# Packing and Polarity on a DNA-Specificity Domain: A Four-Helix Minibinder

The surface covered here is a composite one. Two helices of the target and the loop after one of them offer small nonpolar side chains, an aromatic ring and a few polar groups, while a loop near the start of the chain adds proline and tryptophan. The target is the type I restriction modification DNA specificity domain-containing protein from Chloroflexota; proteins of this family help their enzyme complex recognize particular DNA sequences. The binder is a 63-residue minibinder of four helices.

Target sequence: MSFPRYPAYKDAGVAWLGAVPEHWAFKPIKHLVSCNDEVLPETTSPDTEFRYIEISDVDETQGITNTQSVVFRDAPSRARRVVRSEDIIISTVRTYLKAIARVQPILDGAVASTGFAVLRPRSEVNGPFLAYAMRTPHFLDRVVAHSVGISYPAINASDLIGLNLPLPPLAEQRAIAAFLDAATARSDTL

Starting binder sequence: MKISKRELREIARQLQKKGIDPLEFMLALPGVAENLGEDEDVEIELTEEEAAVIEYARRLIEE

Predicted structure:
Amino acid sequence: MSFPRYPAYKDAGVAWLGAVPEHWAFKPIKHLVSCNDEVLPETTSPDTEFRYIEISDVDETQGITNTQSVVFRDAPSRARRVVRSEDIIISTVRTYLKAIARVQPILDGAVASTGFAVLRPRSEVNGPFLAYAMRTPHFLDRVVAHSVGISYPAINASDLIGLNLPLPPLAEQRAIAAFLDAATARSDTL
Amino acid sequence: MKISKRELREIARQLQKKGIDPLEFMLALPGVAENLGEDEDVEIELTEEEAAVIEYARRLIEE
């Protein structure tokens, strides 16, 4: 059951999130992040160890719940996308799983499956706010709706980062994210 | 009606336990989101509509 809303949704760029302050922008994700920036090269030493994050390690509400230490020679072919602290990883395959997480500092340098898009917030965007906006049911339902395939729905990264999000001024982003961090007491690595 | 940030956080926390997304709750209170500020002790003035949203939220929590 959805929480009752203040007025009905408006058409003008905020219809799927409800009402937002008039001074907020509404921008494509591709203006807010860079995507899939770091990839383990094919020349990576076979003895290189890293923590690996696969789709099943990420939960819609708990974030990244597990990792495994792997050695490159034994790693799945998909173990290629390097993540950094404060990156957002979101599954582009089996999008109904809604596997999304903010990468906590302890996982800086881990490696995610190529089944994830790795989104790195730009400096003018508050990463925690962006993660909250991307976790909303309205946004995740948009990802599913733009996915192709019935039994194995997927969205390519370019279509994913073409979706829009609300963007308040940076100071408001920080204030909202700090408020929500305190209210939810949630960690993406619990 | 006025509400503190601390009280808002508790409402948001309890609503999350009921399956309501915290950012979606904040977006039902657009004047609040705009006026969050840095000070934990500042009370935020609610519109009549926002006060109704808070009252409804409290009823959901009590169920």
């Amino acid at each position: 059951m959805s929480f009752p809303r203040y007025p009905a949704y408006k058409d003008a760029g905020v219809a799927w999130l409800g009402a937002v302050p008039e001074h907020w922008a509404f921008k494509p994700i591709k203006h807010l992040v860079s995507c899939n920036d770091e990839v383990l090269p094919e020349t990576t030493s076979p003895d290189t160890e890293f923590r690996y994050i696969e789709i099943s390690d990420v939960d819609e509400t708990q974030g990244i719940t597990n990792t495994q230490s792997v050695v490159f020679r034994d790693a799945p072919s998909r173990a290629r996308r390097v993540v950094r602290s404060e990156d957002i990883i979101i599954s582009t395959v089996r999008t109904y799983l809604k596997a999304i997480a903010r990468v906590q500092p302890i996982l800086d340098g881990a490696v995610a499956s190529t089944g994830f898009a790795v989104l790195r917030p730009r400096s003018e965007v508050n990463g925690p706010f962006l993660a909250y906006a991307m976790r909303t049911p309205h946004f995740l339902d948009r990802v599913v709706a733009h996915s192709v395939g019935i039994s194995y729905p997927a969205i390519n990264a370019s279509d994913l980062i073409g979706l829009n999000l609300p963007l308040p001024p940076l100071a408001e982003q920080r204030a909202i994210a700090a408020f929500l961090d305190a209210a939810t007491a949630r960690s993406d690595t619990l | 009606m006025k509400i503190s940030k601390r009280e808002l956080r508790e409402i948001a926390r309890q609503l999350q336990k009921k399956g309501i997304d915290p950012l979606e709750f904040m977006l039902a209170l657009p004047g609040v989101a705009e006026n969050l500020g840095e000070d934990e002790d500042v009370e935020i003035e609610l519109t009549e509509e926002e006060a109704a949203v808070i009252e409804y939220a409290r009823r959901l929590i009590e169920e």

On the target, F179, A182 and A183 form a largely nonpolar patch, which the binder's helix 1 meets. Y132, A133, T136, P137 and H138 lie beneath the start of the binder's helix 2, and L17, P21 and W24 lie beneath its end and the start of helix 3. F3, in the target's N-terminal tail, touches several binder residues. Every structure and every outcome below is a model's prediction; none is an experimental result.

## The loop before helix 2, and helix 2 itself

The first round tests D21N. D21 sits in the binder's loop before helix 2, against the target's T136 and P137. Introducing D21N into the binder is predicted to lower its affinity for the target, and the parent sequence stays as it was. The model cannot place N21 with confidence. The substitution removes a negative charge at nearly constant size, so the charge may matter, though no contact demonstrates it.

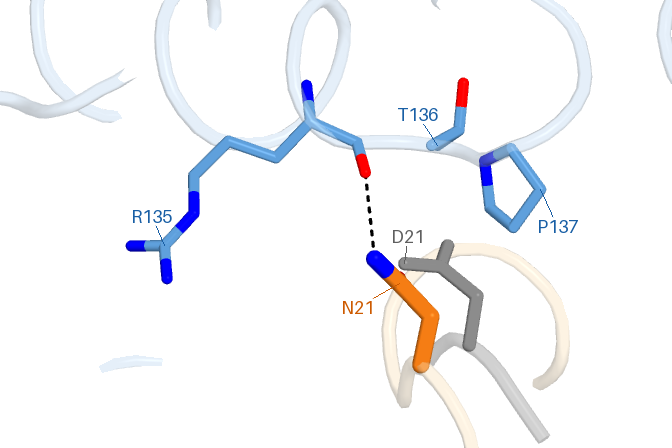
The D21N substitution in close-up, with the old side chain in gray, the new one in orange, and the target's R135, T136 and P137 in blue. Each close-up shows one of several predicted models, with close polar atoms joined by dashes; some don't hold up in repeat predictions, and the text doesn't count them.

The next substitution is F25I, in helix 2, where F25 rests on the target's F3. Should F25I be made, recognition of the target is predicted to deteriorate badly, so F25 is kept. The position of I25 is uncertain in the model. A likely reason is the loss of an aromatic ring that can stack against another.

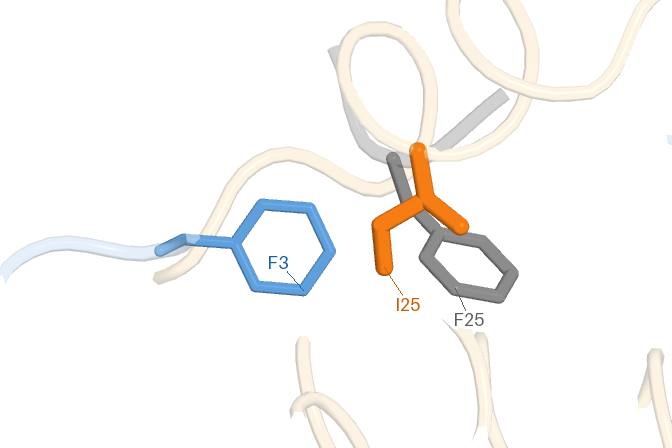
The F25I substitution beside the target's F3.

Further along helix 2, L27 packs against the target's L17 and W24. This round tries L27W. The L27W variant should bind about as well as the parent sequence, by prediction, and is not carried forward. W27 touches W24 and P166, and the binder's E34 gains a hydrogen bond to H23. The larger ring seems to exchange contacts rather than add a net benefit.

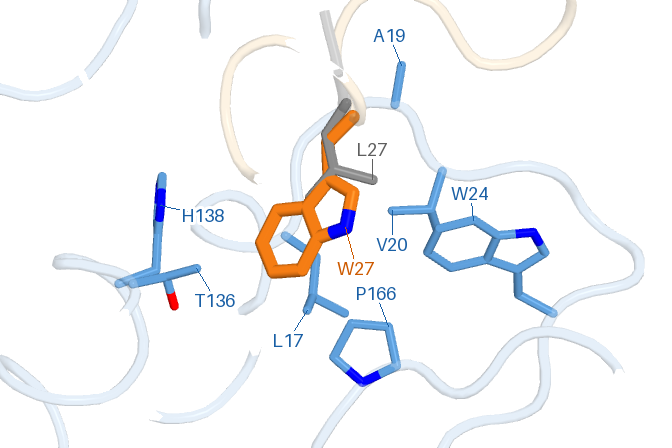
The L27W substitution among the target's L17, A19, V20, W24, T136, H138 and P166.

## Helix 1, then helix 2 again

R9 lies on helix 1, over the target's F179, A182 and A183. The substitution is R9D. The computed verdict on this variant is strongly destabilizing for binding, and R9 remains. D9 has no reliably modelled position. Arginine has a long, partly nonpolar chain to lay over this patch; aspartate probably offers only a short, charged group.

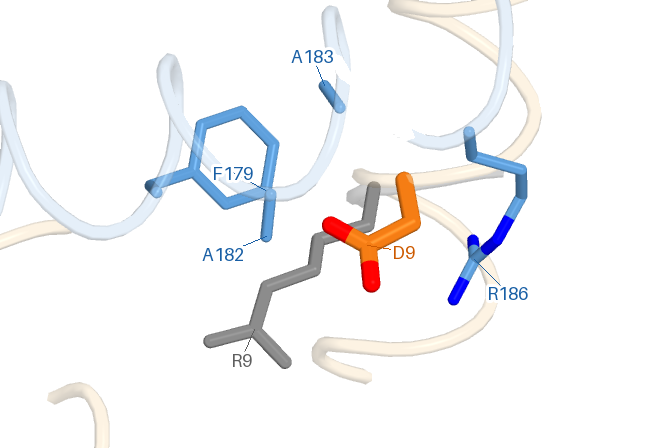
The R9D substitution near the target's F179, A182, A183 and R186.

Position 27 returns with L27M, again replacing a leucine that touches L17 and W24. Introducing L27M is predicted to raise the binder's affinity for the target, and M27 enters the parent sequence. Like W27, it packs on W24 and P166. The backbone of A28 also gains a hydrogen bond to Y9, while E34 comes close to the like-charged E172. Methionine's slim, flexible chain may fit here with less strain than tryptophan's bulk.

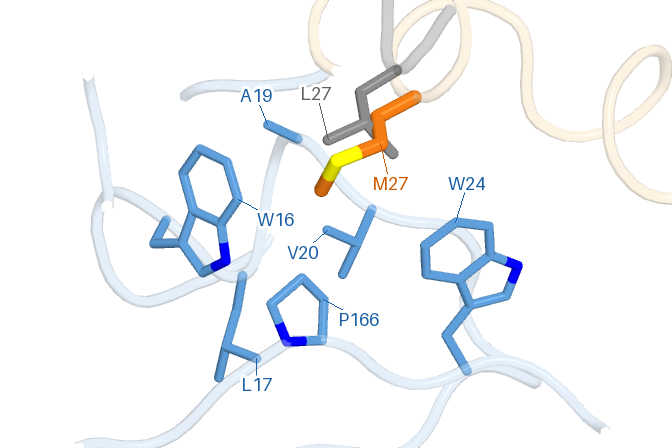
The L27M substitution among the target's W16, L17, A19, V20, W24 and P166.

D21N is now tested beside M27. As before, D21 packs on T136 and P137. Should D21N be made in this background, recognition is again predicted to deteriorate, and D21 is retained. N21 keeps both contacts, and its side chain gains a hydrogen bond to the backbone of R135. Elsewhere, the A28 hydrogen bond to Y9 and the packing of Y56 on F3 disappear. Those losses may contribute, but the contacts at position 21 do not explain the decline.

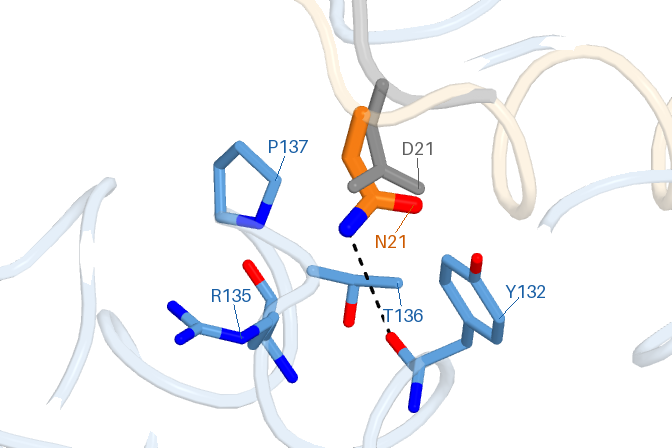
The D21N substitution in the M27 background, with the target's Y132, R135, T136 and P137.

## Helices 3 and 4

P30 opens helix 3 and packs on the target's P21. The substitution is P30L. The P30L variant should bind the target far less tightly than the parent sequence, according to the model, so P30 stays. L30 cannot be placed with confidence. Leucine is bulkier and lacks proline's rigid ring, which may upset this turn between helices.

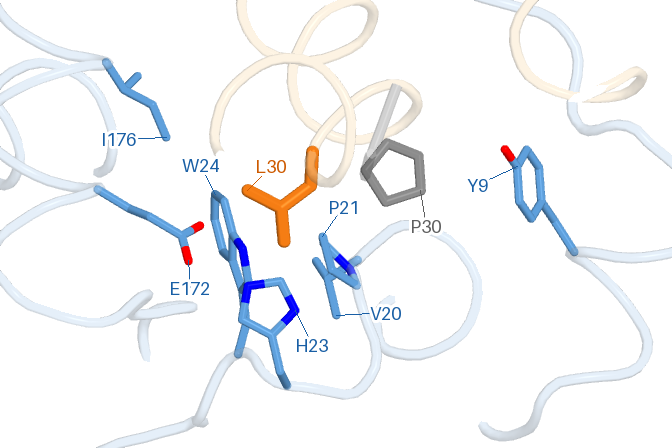
The P30L variant laid onto the earlier design's pose, with the target's Y9, V20, P21, H23, W24, E172 and I176.

On helix 4, A57 lies against the target's F3, and this round tests A57E. The predicted verdict is destabilizing for binding, and A57 is kept. E57 packs on Y6 and forms a hydrogen bond with it, but three contacts elsewhere vanish: I20 with M1, the A28 backbone with Y9, and A33 with I176. Placing a charge where a small nonpolar side chain had been probably costs more than the new hydrogen bond returns.

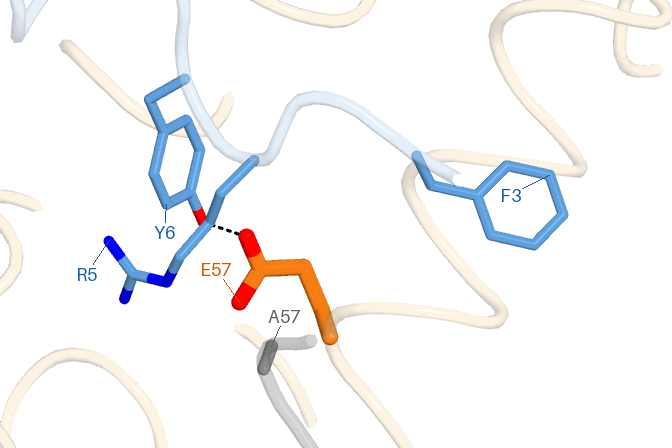
The A57E substitution near the target's F3, R5 and Y6.

## The loop after helix 3

E38 has no steady contact with the target. The substitution is E38D, which shortens the side chain and preserves its charge. Introducing E38D is predicted to leave affinity about the same, and the parent sequence is unchanged. D38 also lacks a steady contact. I20 loses M1, V53 loses F3, and the A28 hydrogen bond to Y9 disappears, yet the result barely moves, so these contacts with the target's tail may carry little weight.

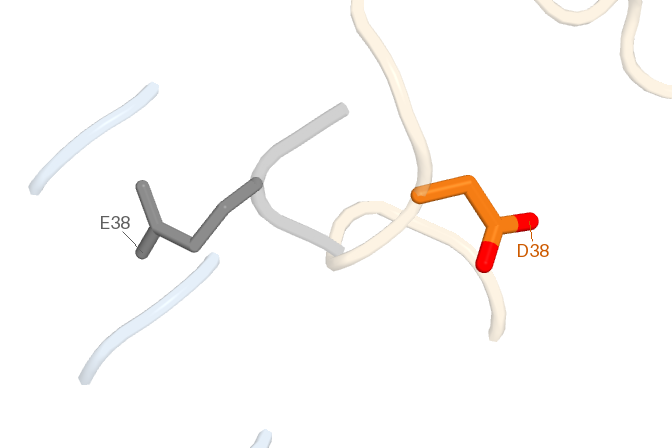
The E38D substitution, with the old binder laid onto the new pose and no target residue close enough to be drawn.

Nearby, L36 packs on the target's A175, I176 and F179. The round tries L36I. Should L36I be made, recognition should continue nearly unaltered, the model suggests, and L36 is kept. I36 touches the same three residues. The two side chains are equally nonpolar and similar in size, which fits the result.

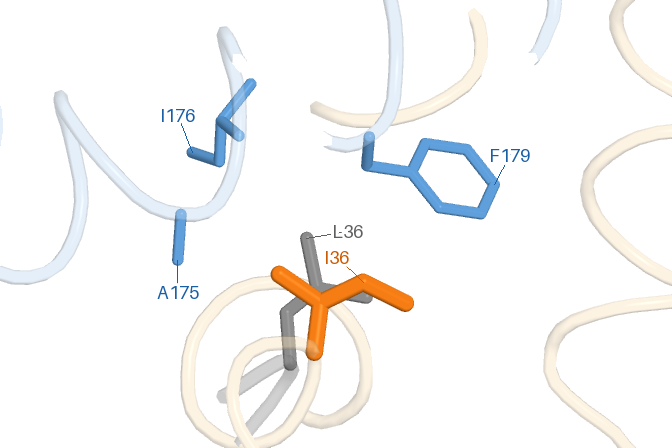
The L36I substitution against the target's A175, I176 and F179.

## From the H138 corner to the F179 patch

E24, near the start of helix 2, packs on the target's T136, P137 and H138, and its side chain forms a hydrogen bond to the backbone of H138. The substitution is E24Y. The E24Y variant should bind far less tightly than the parent sequence, by prediction, so E24 remains. Y24 has no dependable position in the model. Tyrosine brings bulk and gives up the negative charge, either of which could disturb this corner.

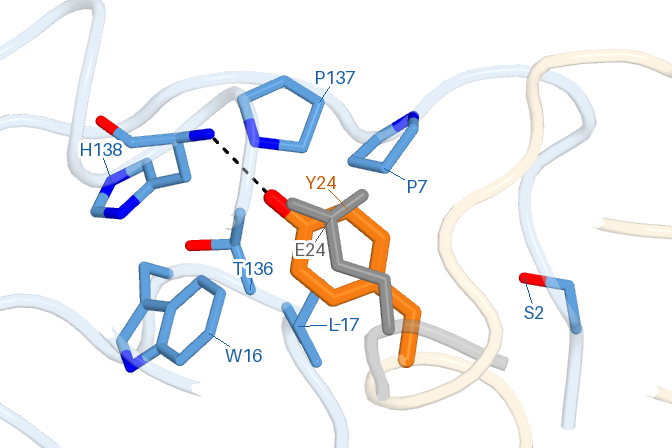
The E24Y substitution among the target's S2, P7, W16, L17, T136, P137 and H138.

Position 9 is revisited with R9I. R9 still lies over F179, A182 and A183. The computed verdict is strongly stabilizing for binding, and I9 joins M27 in the parent sequence. I9 touches the same three residues. Nearby, A12 now packs on F179, P22 packs on L180, and the side chain of Q16 gains a hydrogen bond to the backbone of A183. Contacts of Q16 with T184, E24 with P137, and A57 with F3 are lost. A compact nonpolar side chain probably suits this patch better than a charged one.

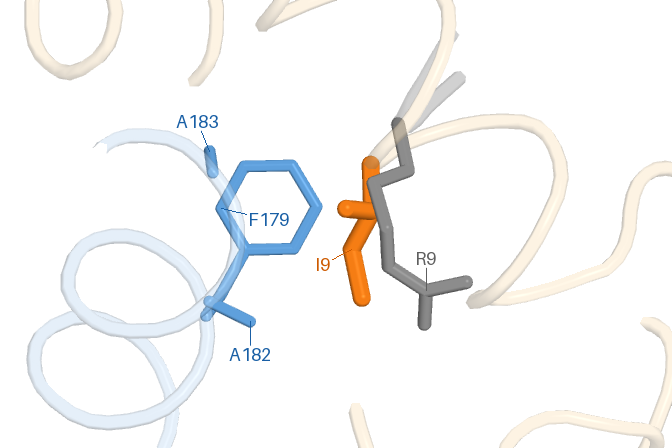
The R9I substitution over the target's F179, A182 and A183.

One turn further along helix 1, A12 packs on F179. This round tests A12G. Introducing A12G is predicted to lower affinity sharply, and A12 is retained. G12 makes only slight contact with F179 and A183. L8 loses F179, I9 loses A183, and Q16 loses its hydrogen bond; new contacts from F25 to F179 and A33 to E172 do not compensate. Glycine has no side chain to pack and tends to loosen a helix.

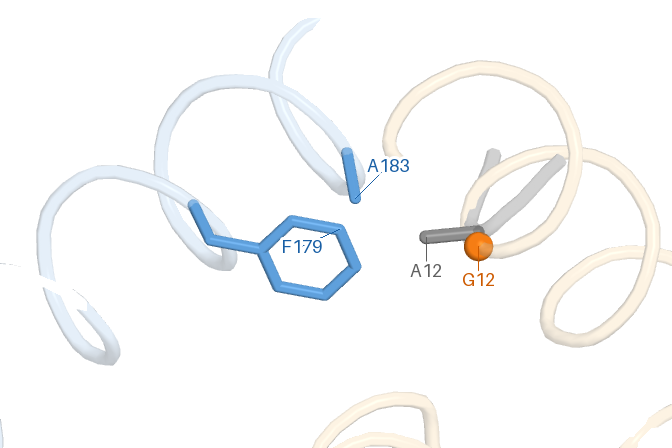
The A12G substitution beside the target's F179 and A183.

## Helix 2 and its leading loop

D21N is tried once more, now with both I9 and M27 present. D21 still packs on T136 and P137. Should D21N be made here, recognition is expected to continue much as before, and D21 stays. N21 keeps both contacts, while E24 gains one with P137. The earlier penalty is therefore dependent on background, and the contacts do not show why.

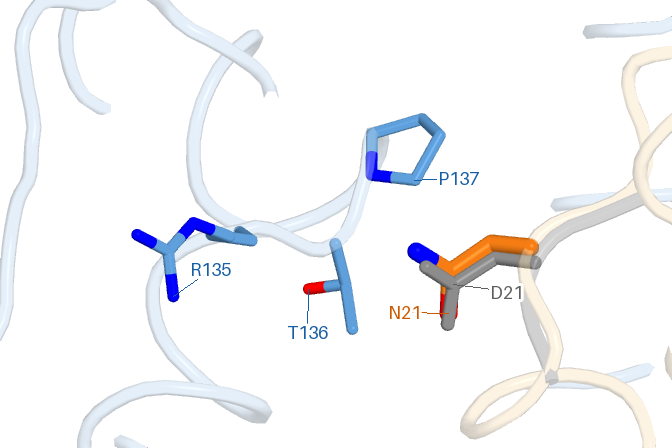
The D21N substitution in the I9 and M27 background, with the target's R135, T136 and P137.

M26, in helix 2, packs on F179. The substitution is M26L. The M26L variant should bind about as well as the parent sequence, the model indicates, and is not adopted. L26 packs on I176 as well as F179, and E24 gains a contact with L17. One nonpolar side chain seems able to stand in for the other.

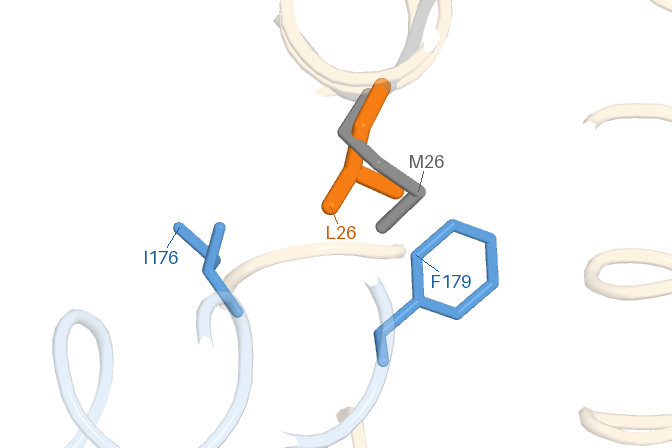
The M26L substitution near the target's I176 and F179.

E24, which now packs on T136 and H138 and is hydrogen-bonded to H138, is changed in E24S. The predicted verdict is destabilizing for binding, and E24 is kept. S24 merely grazes F3, and L23 loses its contact with F129. Serine is polar but probably too short to replace glutamate here.

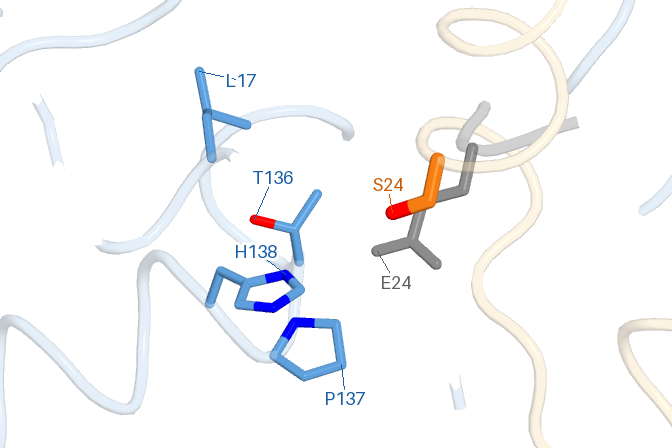
The E24S substitution near the target's L17, T136, P137 and H138.

The same glutamate, with the same contacts, is replaced in E24L. Introducing E24L is predicted to lower affinity greatly, so the parent sequence again stands. L24 packs on Y9, and A33 gains a contact with E172. The H138 hydrogen bond is lost, as are Q16's hydrogen bond to the backbone of A183 and L23's contact with F129. Leucine has bulk but cannot form the side-chain hydrogen bond that glutamate makes.

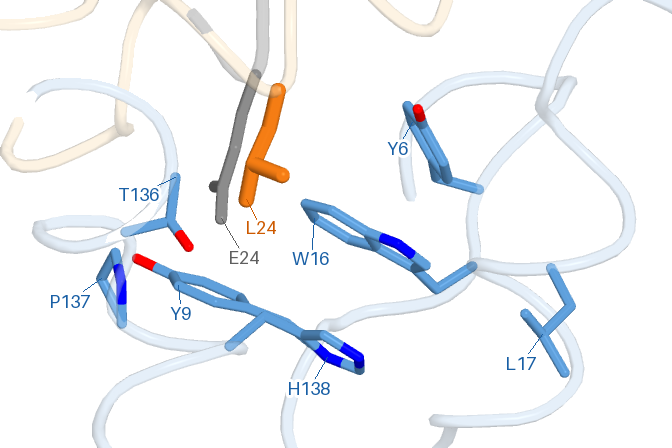
The E24L substitution among the target's Y6, Y9, W16, L17, T136, P137 and H138.

The best design overall carries R9I/L27M and is predicted to bind far better than the starting sequence.

Final binder sequence: MKISKRELIEIARQLQKKGIDPLEFMMALPGVAENLGEDEDVEIELTEEEAAVIEYARRLIEE

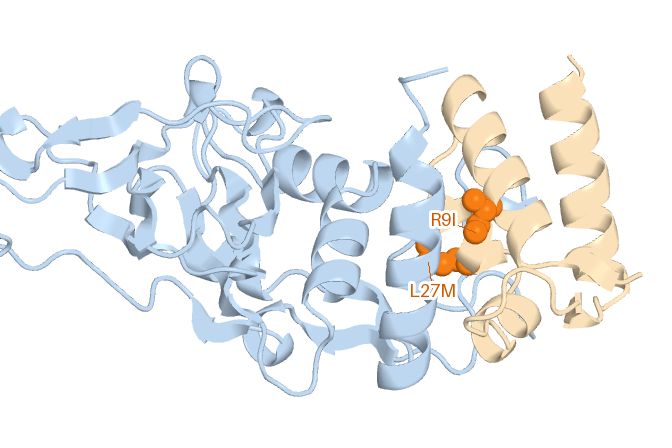
The whole final complex, with the target in pale blue, the binder in pale orange, and the side chains that differ from the start as orange spheres.

## What this target wants from a binder

The predictions favor a compact nonpolar side chain at position 9, over the target's F179, A182 and A183. Isoleucine does best there, arginine is tolerated, and aspartate is to be avoided. Alanine at 12 supports the same patch, and glycine does not replace it. Positions 26 and 36 also need nonpolar side chains, but the choice is looser: methionine or leucine at 26, leucine or isoleucine at 36.

At position 24, glutamate is favored for its contacts with T136 and H138; serine, leucine and tyrosine all fare worse. Position 27 favors methionine near W24 and P166, with leucine and tryptophan behind it. Phenylalanine at 25, proline at 30 and alanine at 57 are each favored over the single alternative tried, so the lesson at these sites is narrower: avoid isoleucine, leucine and glutamate there, respectively.

Aspartate at 21 is the safer choice, since asparagine is predicted to be worse in two backgrounds and about equal in the third. Position 38 makes no steady contact and tolerates a shorter acid. Overall, the predictions favor nonpolar packing around F179, a well-placed acid beside H138, and caution about trading either for an isolated new contact elsewhere.